User: The target here is a nucleotidyltransferase from Nitrospinaceae, and what stands out in its binding site is a tryptophan on a helix, with a phenylalanine and an arginine also in the site. What are the sequences?

Advisor: None of what follows has been tested at the bench; structures and outcomes alike are computed predictions.
Target sequence: MTATPEELPPLNILLNQLDWNLQWLQQMEKNEPTDYFRDAALQRFEFTFNTAVKCIQGAARQIQDSCDSPEKCFALAERKEWVPGGIPWKNIVEDFRSMKTDTAQENADALFAKLTQYRELFKTLFDRLSALDADS
Starting minibinder: MSEEDDKEIVRRLIHNLFTLGQYFRLYEDTGGDEKAIKSFFSPDDLAVIKAFMGEIDEIKPKVKEVLKKHDLDLLPEFEEMLEMRKKLQ

Here is the predicted structure of the unmutated complex.
Amino acid sequence: MTATPEELPPLNILLNQLDWNLQWLQQMEKNEPTDYFRDAALQRFEFTFNTAVKCIQGAARQIQDSCDSPEKCFALAERKEWVPGGIPWKNIVEDFRSMKTDTAQENADALFAKLTQYRELFKTLFDRLSALDADS
Amino acid sequence: MSEEDDKEIVRRLIHNLFTLGQYFRLYEDTGGDEKAIKSFFSPDDLAVIKAFMGEIDEIKPKVKEVLKKHDLDLLPEFEEMLEMRKKLQ
Repeated sequence: MTATPEELPPLNILLNQLDWNLQWLQQMEKNEPTDYFRDAALQRFEFTFNTAVKCIQGAARQIQDSCDSPEKCFALAERKEWVPGGIPWKNIVEDFRSMKTDTAQENADALFAKLTQYRELFKTLFDRLSALDADS
Repeated sequence: MSEEDDKEIVRRLIHNLFTLGQYFRLYEDTGGDEKAIKSFFSPDDLAVIKAFMGEIDEIKPKVKEVLKKHDLDLLPEFEEMLEMRKKLQ
């Protein structure tokens, strides 16, 4: 997950990946959730989360800054107003990390119920970083 | 093969399909820039990409069987990945 900022693709390419992840994640909002569709939505969230962090790293590079963890990246994004204020990104990071634990299946329905809220945060990030990239 | 084994196979399949999809899109956007691709993916995901590219014809009948058995709407995405794989080979 952690690469040097100099090696990451340009921000516009990273934003293309995030846009694709967001489109796929949105599709799960239109489907009745079987266990398999729920699991697919959670995996799309995982890819979206990882791509969002990389987008923040790419944006940080443009302003001569860096972040080397999801927590540092979301803290930076909050300070730069790339994400909406008041949304608890710490909960998003906590939920992402819970997917890697032995209790991931016990928590899957609870996380699935939050995905629309989390997608809205990532969509705002996409929109704000896209506007930033267009003005540069 | 148990129901729990089937669920694990499906979870792995879904993960691998999304990993391949993201790989192919990044490959096209970067023009095959190996450094950019390796920066984007974890070593585990890179290992998945390599294995899946080499083995997908062998597992394709099982993939279709599992998707049909569970009435999953992933077949268009799977076929798209197969087409993108052809472009690289």
That tryptophan is Trp24. The binder's helix 1 runs past it and past the target's Phe47 and Arg44, while its helix 2 reaches the loop at Glu7, Leu8 and Pro9. The starting design is the first incumbent, and each step is judged against the incumbent of the moment.

User: Does K7R/A36Y/L72V, in helix 1, helix 2 and a loop, make this binder stickier to the target?

Advisor: No, it is predicted to be about equally sticky, so the incumbent stays. Lys7 already forms a salt bridge with the target's Asp35, and Arg7 keeps it. Tyr36 covers more of the Glu7 to Pro10 loop than Ala36 did, and Val72 still packs on the target's Tyr36 and Phe37. The extra loop contact brings no visible gain in this combination.

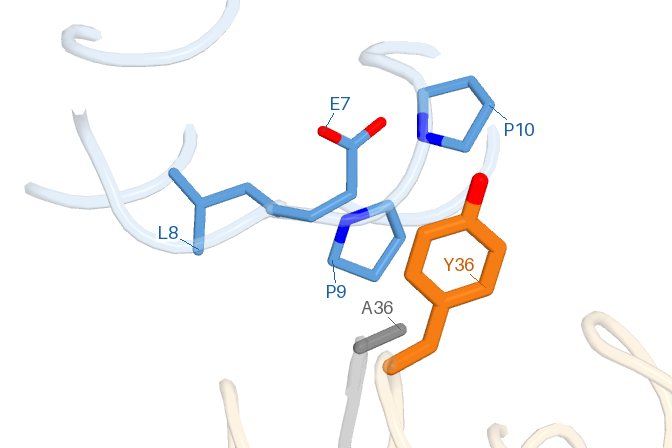
A36Y beside target residues Glu7, Leu8, Pro9 and Pro10, with the old side chain gray, the new one orange and the target blue. Each close-up shows one of several predicted models, with close polar atoms joined by dashes; the discussion ignores those that don't recur across predictions.

User: Does L26K, a single mutation in helix 1, confer improved recognition of the target?

Advisor: No, recognition is predicted to worsen greatly. Leu26 lies against the target's Gln17, close to Ile13. With Lys26 the model no longer settles on a convincing way to dock. A likely reason is that lysine puts a charge where leucine offered a nonpolar surface. The incumbent keeps Leu26.

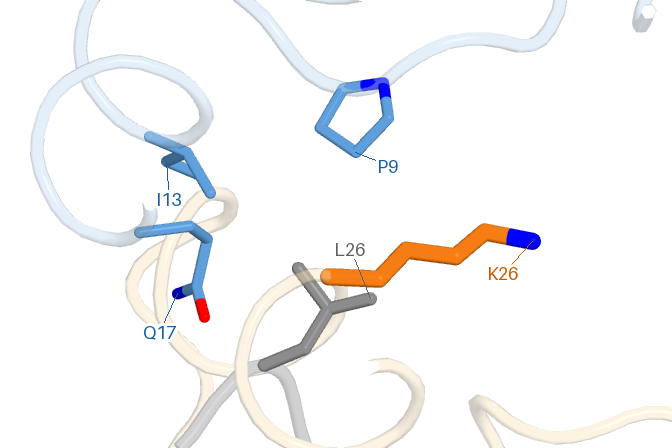
L26K laid onto the earlier design's pose, near target residues Pro9, Ile13 and Gln17.

User: Would E77R, in helix 5, make the binder better?

Advisor: Probably not; the prediction looks unchanged. Glu77 packs on the target's Trp24, and Arg77 does too, adding a hydrogen bond to Gln23. Meanwhile the binder's Gln22 swaps its hydrogen bond to Thr51 for bonds to Gln17. These gains and losses may roughly cancel, and the incumbent stands.

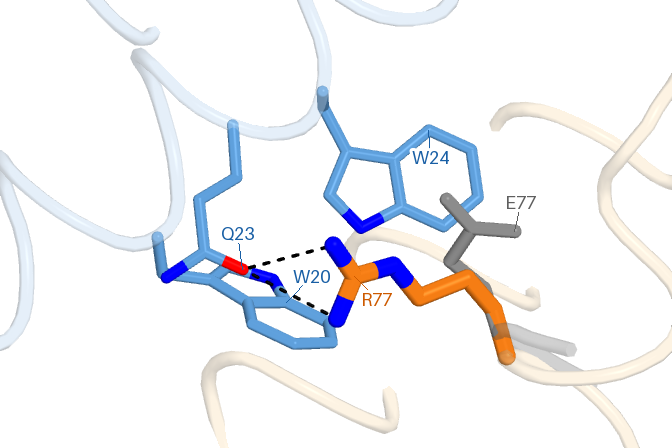
E77R with target residues Trp20, Gln23 and Trp24, the old binder laid onto the new pose.

User: Does V10E/K35R/S39E make it stickier? The first is in helix 1, the others in helix 2.

Advisor: No, far less sticky, according to the model. Val10 packs on the target's Tyr36, and Glu10 still touches it. Residue 35 stays at the fringe of the loop. Ser39 hydrogen-bonds to the backbone of Glu7; Glu39 gives that up for a salt bridge with Lys54. The whole pose shifts, and Lys7 loses its salt bridge with Asp35. An acid at 39 near the target's Glu7 may be unwelcome, but the three mutations can't be separated. None is kept.

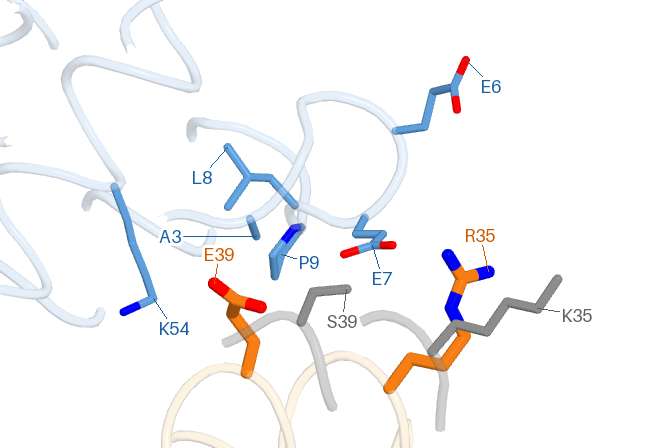
S39E and K35R near target residues Ala3, Glu6, Glu7, Leu8, Pro9 and Lys54.

User: And F18Y/T30F/L74Q, two mutations in helix 1 and one in a loop: does it confer improved recognition?

Advisor: No, recognition is predicted to be much worse. Phe18 packs on the target's Trp24, Gln43, Arg44 and Phe47, Thr30 packs on Ile13, and Leu74 sits near Arg44. The triple mutant has no docked arrangement the model trusts, so there are no new contacts to read and no way to say which change did the harm. The incumbent is untouched.

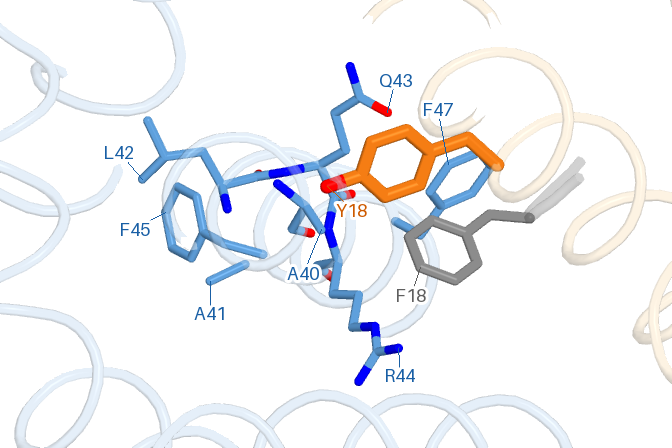
F18Y laid onto the earlier design's pose, around target residues Gln43, Arg44 and Phe47.

User: Would D73E, in the loop before helix 5, make the binder better?

Advisor: Probably not; it looks unchanged in the prediction. Asp73 has no lasting contact with the target, and Glu73 only grazes Tyr36. The charge is the same and the side chain slightly longer, so a small effect is unsurprising. Asp73 stays.

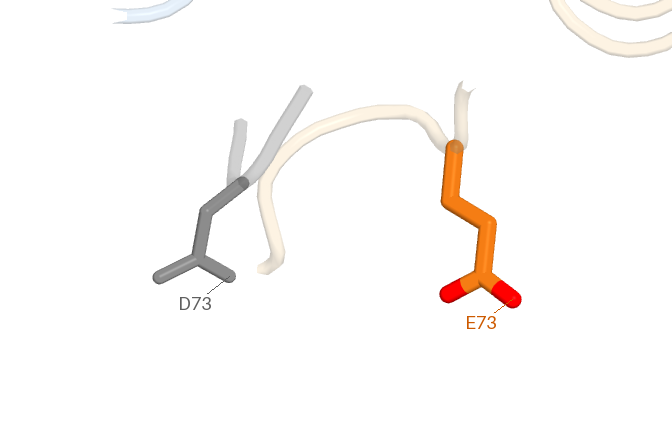
D73E in its loop, the old binder laid onto the new pose, with no target residue close enough to draw.

User: What if the charge goes? Does D73N make the binder stickier?

Advisor: No, about equally sticky by prediction. Asn73 makes no stable contact either. With or without its charge, this position seems to sit outside the working interface, and the incumbent remains.

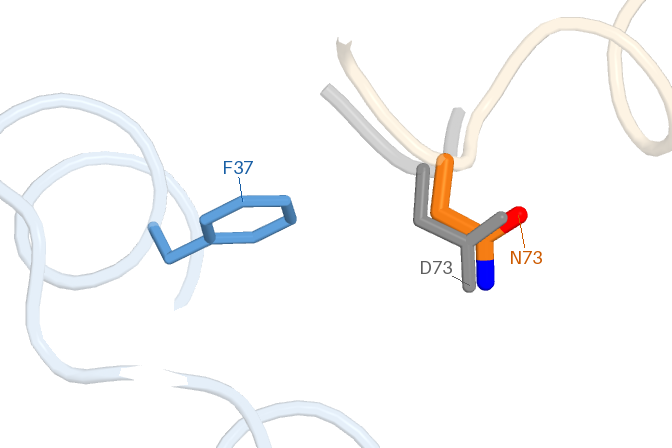
D73N, with target residue Phe37 nearby.

User: Does T19M/F40Y/D71N, in helix 1, helix 2 and a loop, confer improved recognition?

Advisor: No; recognition is predicted to be unaffected. Met19 packs on the target's Phe47 as Thr19 did, and residue 71 touches nothing before or after. Tyr40 keeps Phe40's packing on Leu14, Gln17 and Lys54 and adds a hydrogen bond to Thr51, while the backbone bond to Lys54 remains. Elsewhere, Gln22 loses its own bond to Thr51, which may offset the gain. The incumbent holds.

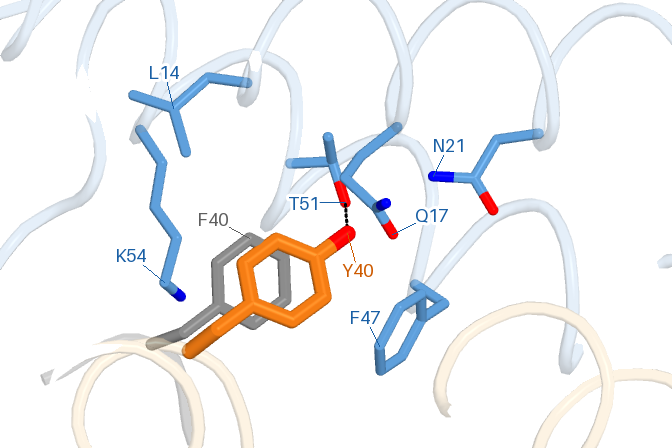
F40Y among target residues Leu14, Gln17, Phe47, Thr51 and Lys54.

User: Arg11 in helix 1 looks busy. Would R11Q make the binder better?

Advisor: Probably not; it looks unchanged in the model. Arg11 has a salt bridge with the target's Asp39 and a hydrogen bond to Gln105, but also sits near the like-charged Arg38. Gln11 merely brushes Tyr36, Asp39 and Gln43. Losing the attraction and the repulsion together may leave little net change. Arg11 stays.

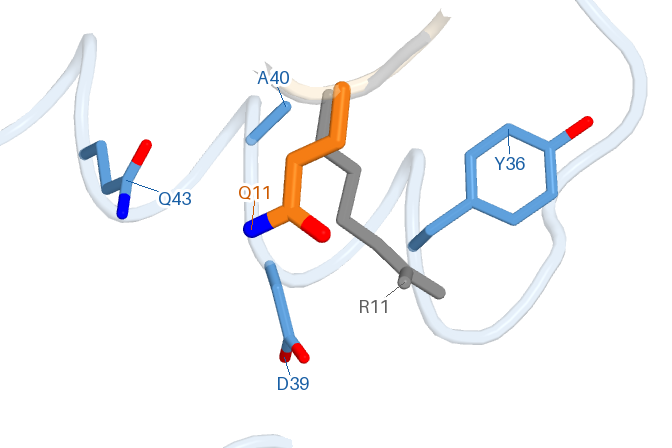
R11Q near target residues Tyr36, Asp39, Ala40 and Gln43, the old binder laid onto the new pose.

User: Does the shorter R11N make it stickier?

Advisor: No, about equally sticky, the model suggests. Asn11 replaces arginine's bonds with one from its side chain to the backbone of the target's Ala40. Nearby, His15 and Phe18 lose packing on Phe47. As with glutamine, the salt bridge seems dispensable here. The incumbent is unchanged.

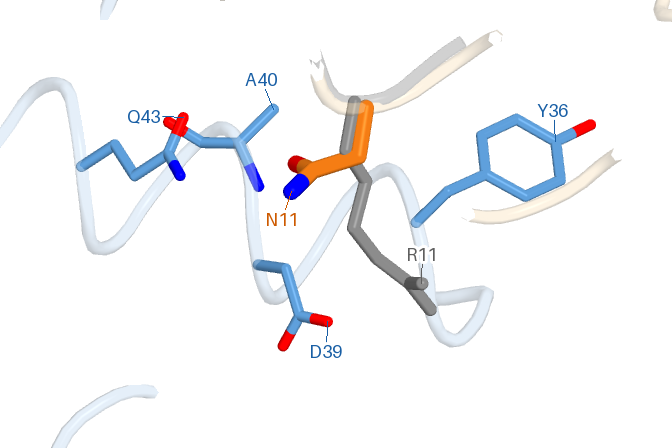
R11N near target residues Tyr36, Asp39, Ala40 and Gln43, the old binder laid onto the new pose.

User: Back to position 18, alone this time. Does F18E confer improved recognition?

Advisor: No; predicted recognition is unaffected. Phe18 packs on Trp24, Gln43, Arg44 and Phe47. Glu18 still reaches the target's Trp24, Arg44 and Phe47, and forms a salt bridge with Arg44. That opposite-charge pairing may compensate for the lost aromatic ring. Phe18 stays in the incumbent.

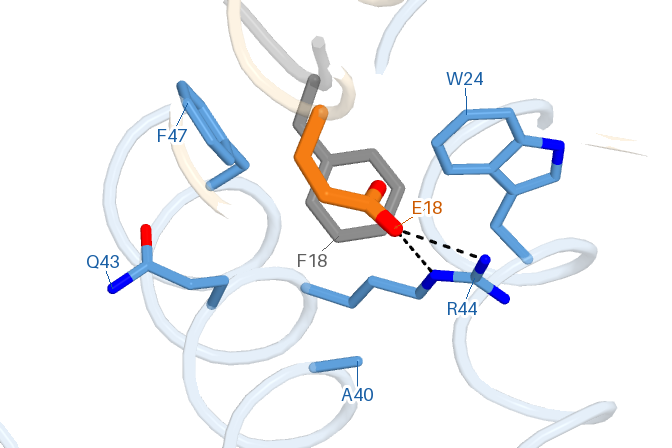
F18E among target residues Trp24, Gln43, Arg44 and Phe47.

User: Would F18I make the binder better?

Advisor: Probably not; it too looks unchanged in the prediction. Ile18 packs on the target's Ala40, Gln43 and Phe47 but leaves Trp24 and Arg44. It remains nonpolar, which may be why the smaller side chain is tolerated. The incumbent still has Phe18.

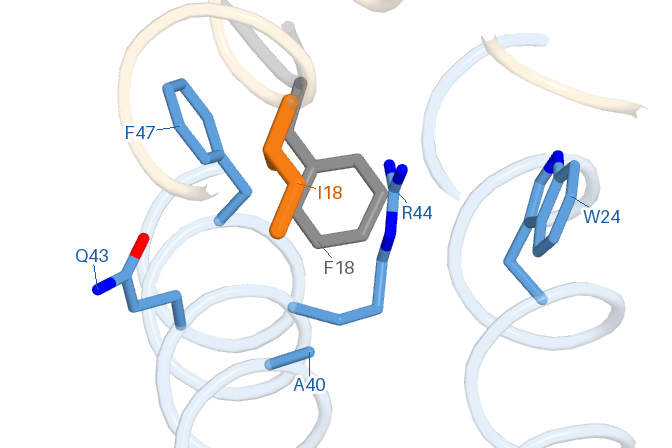
F18I among target residues Trp24, Ala40, Gln43, Arg44 and Phe47.

User: Does Q22Y/F40W/S42L, spanning helix 1, helix 2 and the loop after it, make the binder stickier?

Advisor: No, far less sticky, by prediction. Gln22 packs on the target's Trp20 and hydrogen-bonds to Asn21 and Thr51; Phe40 packs on Leu14, Gln17 and Lys54; Ser42 has no steady contact. The model finds no reliable pose for the triple mutant. Crowding from the larger side chains is possible, but no single one can be blamed. All three are dropped.

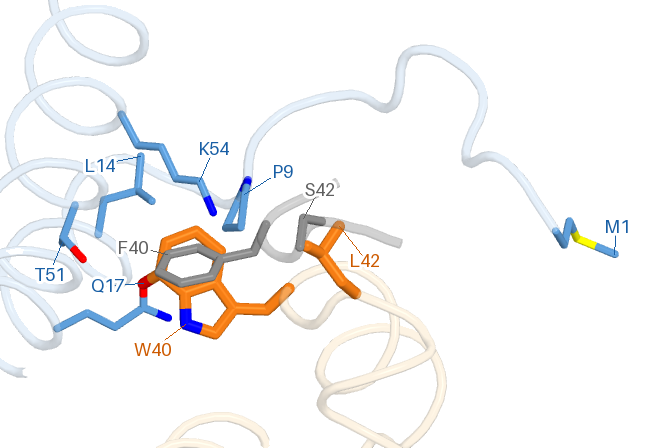
F40W and S42L near target residues Pro9, Leu14, Gln17, Thr51 and Lys54.

User: Does I14R/F18I/L74D, two mutations in helix 1 and one in a loop, confer improved recognition?

Advisor: Yes, recognition is predicted to improve. Arg14 still packs on the target's Ala40 and Gln43, as Ile14 did, and adds a hydrogen bond to Gln43. Ile18 packs on Trp20, Arg44 and Phe47. Asp74 has no steady contact. F18I alone changed nothing, so it doesn't explain the gain by itself; whether Arg14, Asp74 or the combination does is unresolved. All three are carried forward in a new incumbent.

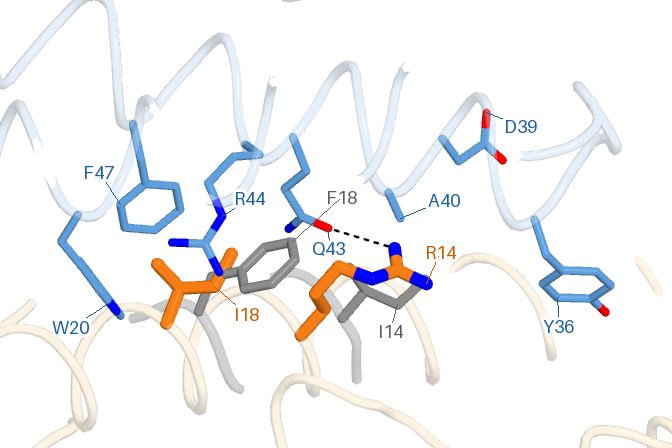
I14R and F18I near target residues Trp20, Ala40, Gln43, Arg44 and Phe47.

User: From that incumbent, would R11Q/R14D/L26V, all in helix 1, make the binder better?

Advisor: Probably not; it looks far worse in the model. Gln11 gives up the backbone hydrogen bond to the target's Gln43. Asp14 leaves Ala40 and Gln43 and turns to Tyr36, with a hydrogen bond. Val26 still packs on Gln17. R11Q was neutral in the starting design, so suspicion falls on the other two or the combination, but nothing isolates the cause. The incumbent keeps Arg11, Arg14 and Leu26.

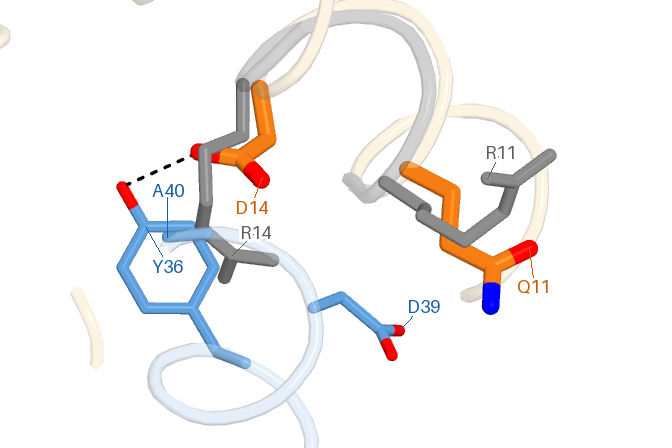
R14D and R11Q near target residues Tyr36, Asp39 and Ala40, the old binder laid onto the new pose.

User: Does S39L, a lone mutation in helix 2, make the binder stickier?

Advisor: Yes, stickier, the model predicts. Ser39 had a hydrogen bond to the backbone of the target's Glu7. Leu39 gives that up and packs across Glu7, Leu8 and Pro9. The likely reason is that a larger nonpolar side chain suits Leu8 and Pro9. Farther off, Glu3 gains a hydrogen bond to Tyr36, while Glu80 loses its contacts with Trp20. Leu39 joins the incumbent.

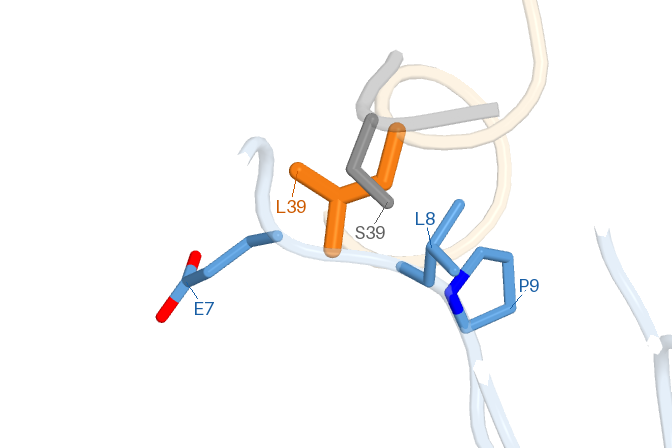
S39L against target residues Glu7, Leu8 and Pro9.

User: Does L39G/L72I/E80F, in helix 2, a loop and helix 5, confer improved recognition?

Advisor: No, recognition is predicted to worsen. Gly39 has no side chain to cover Glu7, Leu8 and Pro9, so that packing nearly vanishes. Ile72 keeps Leu72's contact with Tyr36, and Phe80 newly packs on the target's Trp20 and Trp24. Losing Leu39's nonpolar surface is a plausible cause, though the mutations came together. The incumbent keeps Leu39, Leu72 and Glu80.

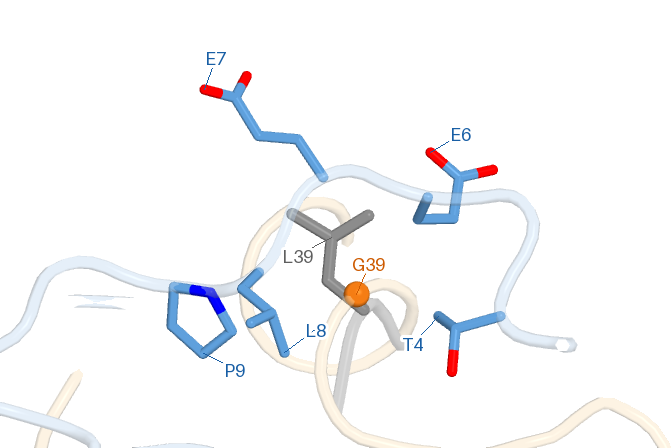
L39G near target residues Glu6, Glu7, Leu8 and Pro9.

User: So which design ends up best?

Advisor: The incumbent after S39L, which carries I14R, F18I, S39L and L74D and is predicted to be far better than the start.
Final design: MSEEDDKEIVRRLRHNLITLGQYFRLYEDTGGDEKAIKLFFSPDDLAVIKAFMGEIDEIKPKVKEVLKKHDLDDLPEFEEMLEMRKKLQ

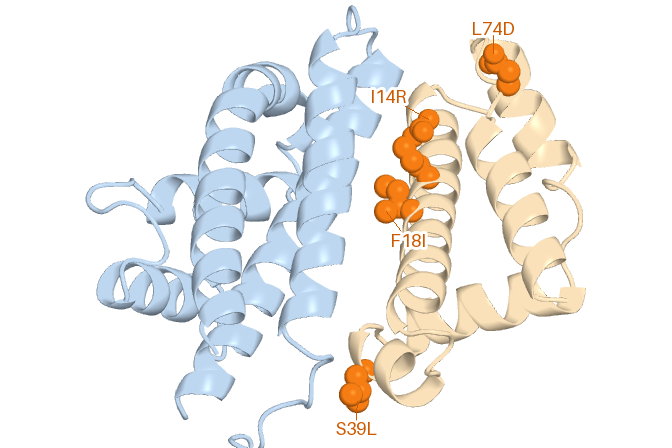
The whole final complex, target pale blue and binder pale orange, with the side chains that differ from the start as orange spheres.

User: What does this target want from a binder, then?

Advisor: The predictions favor a nonpolar side chain at position 39, leucine rather than serine, against the target's Glu7, Leu8 and Pro9. Glutamate and glycine there both appeared in losing combinations. At position 26 they favor leucine near Ile13 and Gln17, and lysine is the clearest thing to avoid. Valine there is unresolved.

Position 14 may favor arginine beside Ala40 and Gln43, though it was never tested alone. Position 18 is forgiving: phenylalanine, isoleucine and glutamate rank alike by themselves near Phe47. At position 40, an aromatic ring over Leu14, Gln17 and Lys54 serves well as phenylalanine, and tyrosine was tolerated; tryptophan appeared only in a failed combination.

Position 11 can lose its salt bridge without a predicted penalty, at least in the starting design, and position 73 hardly matters. So the advice is to cover the nonpolar patches first, and not to count on an added polar contact to improve the binder. Whether any of these designs really binds remains unknown.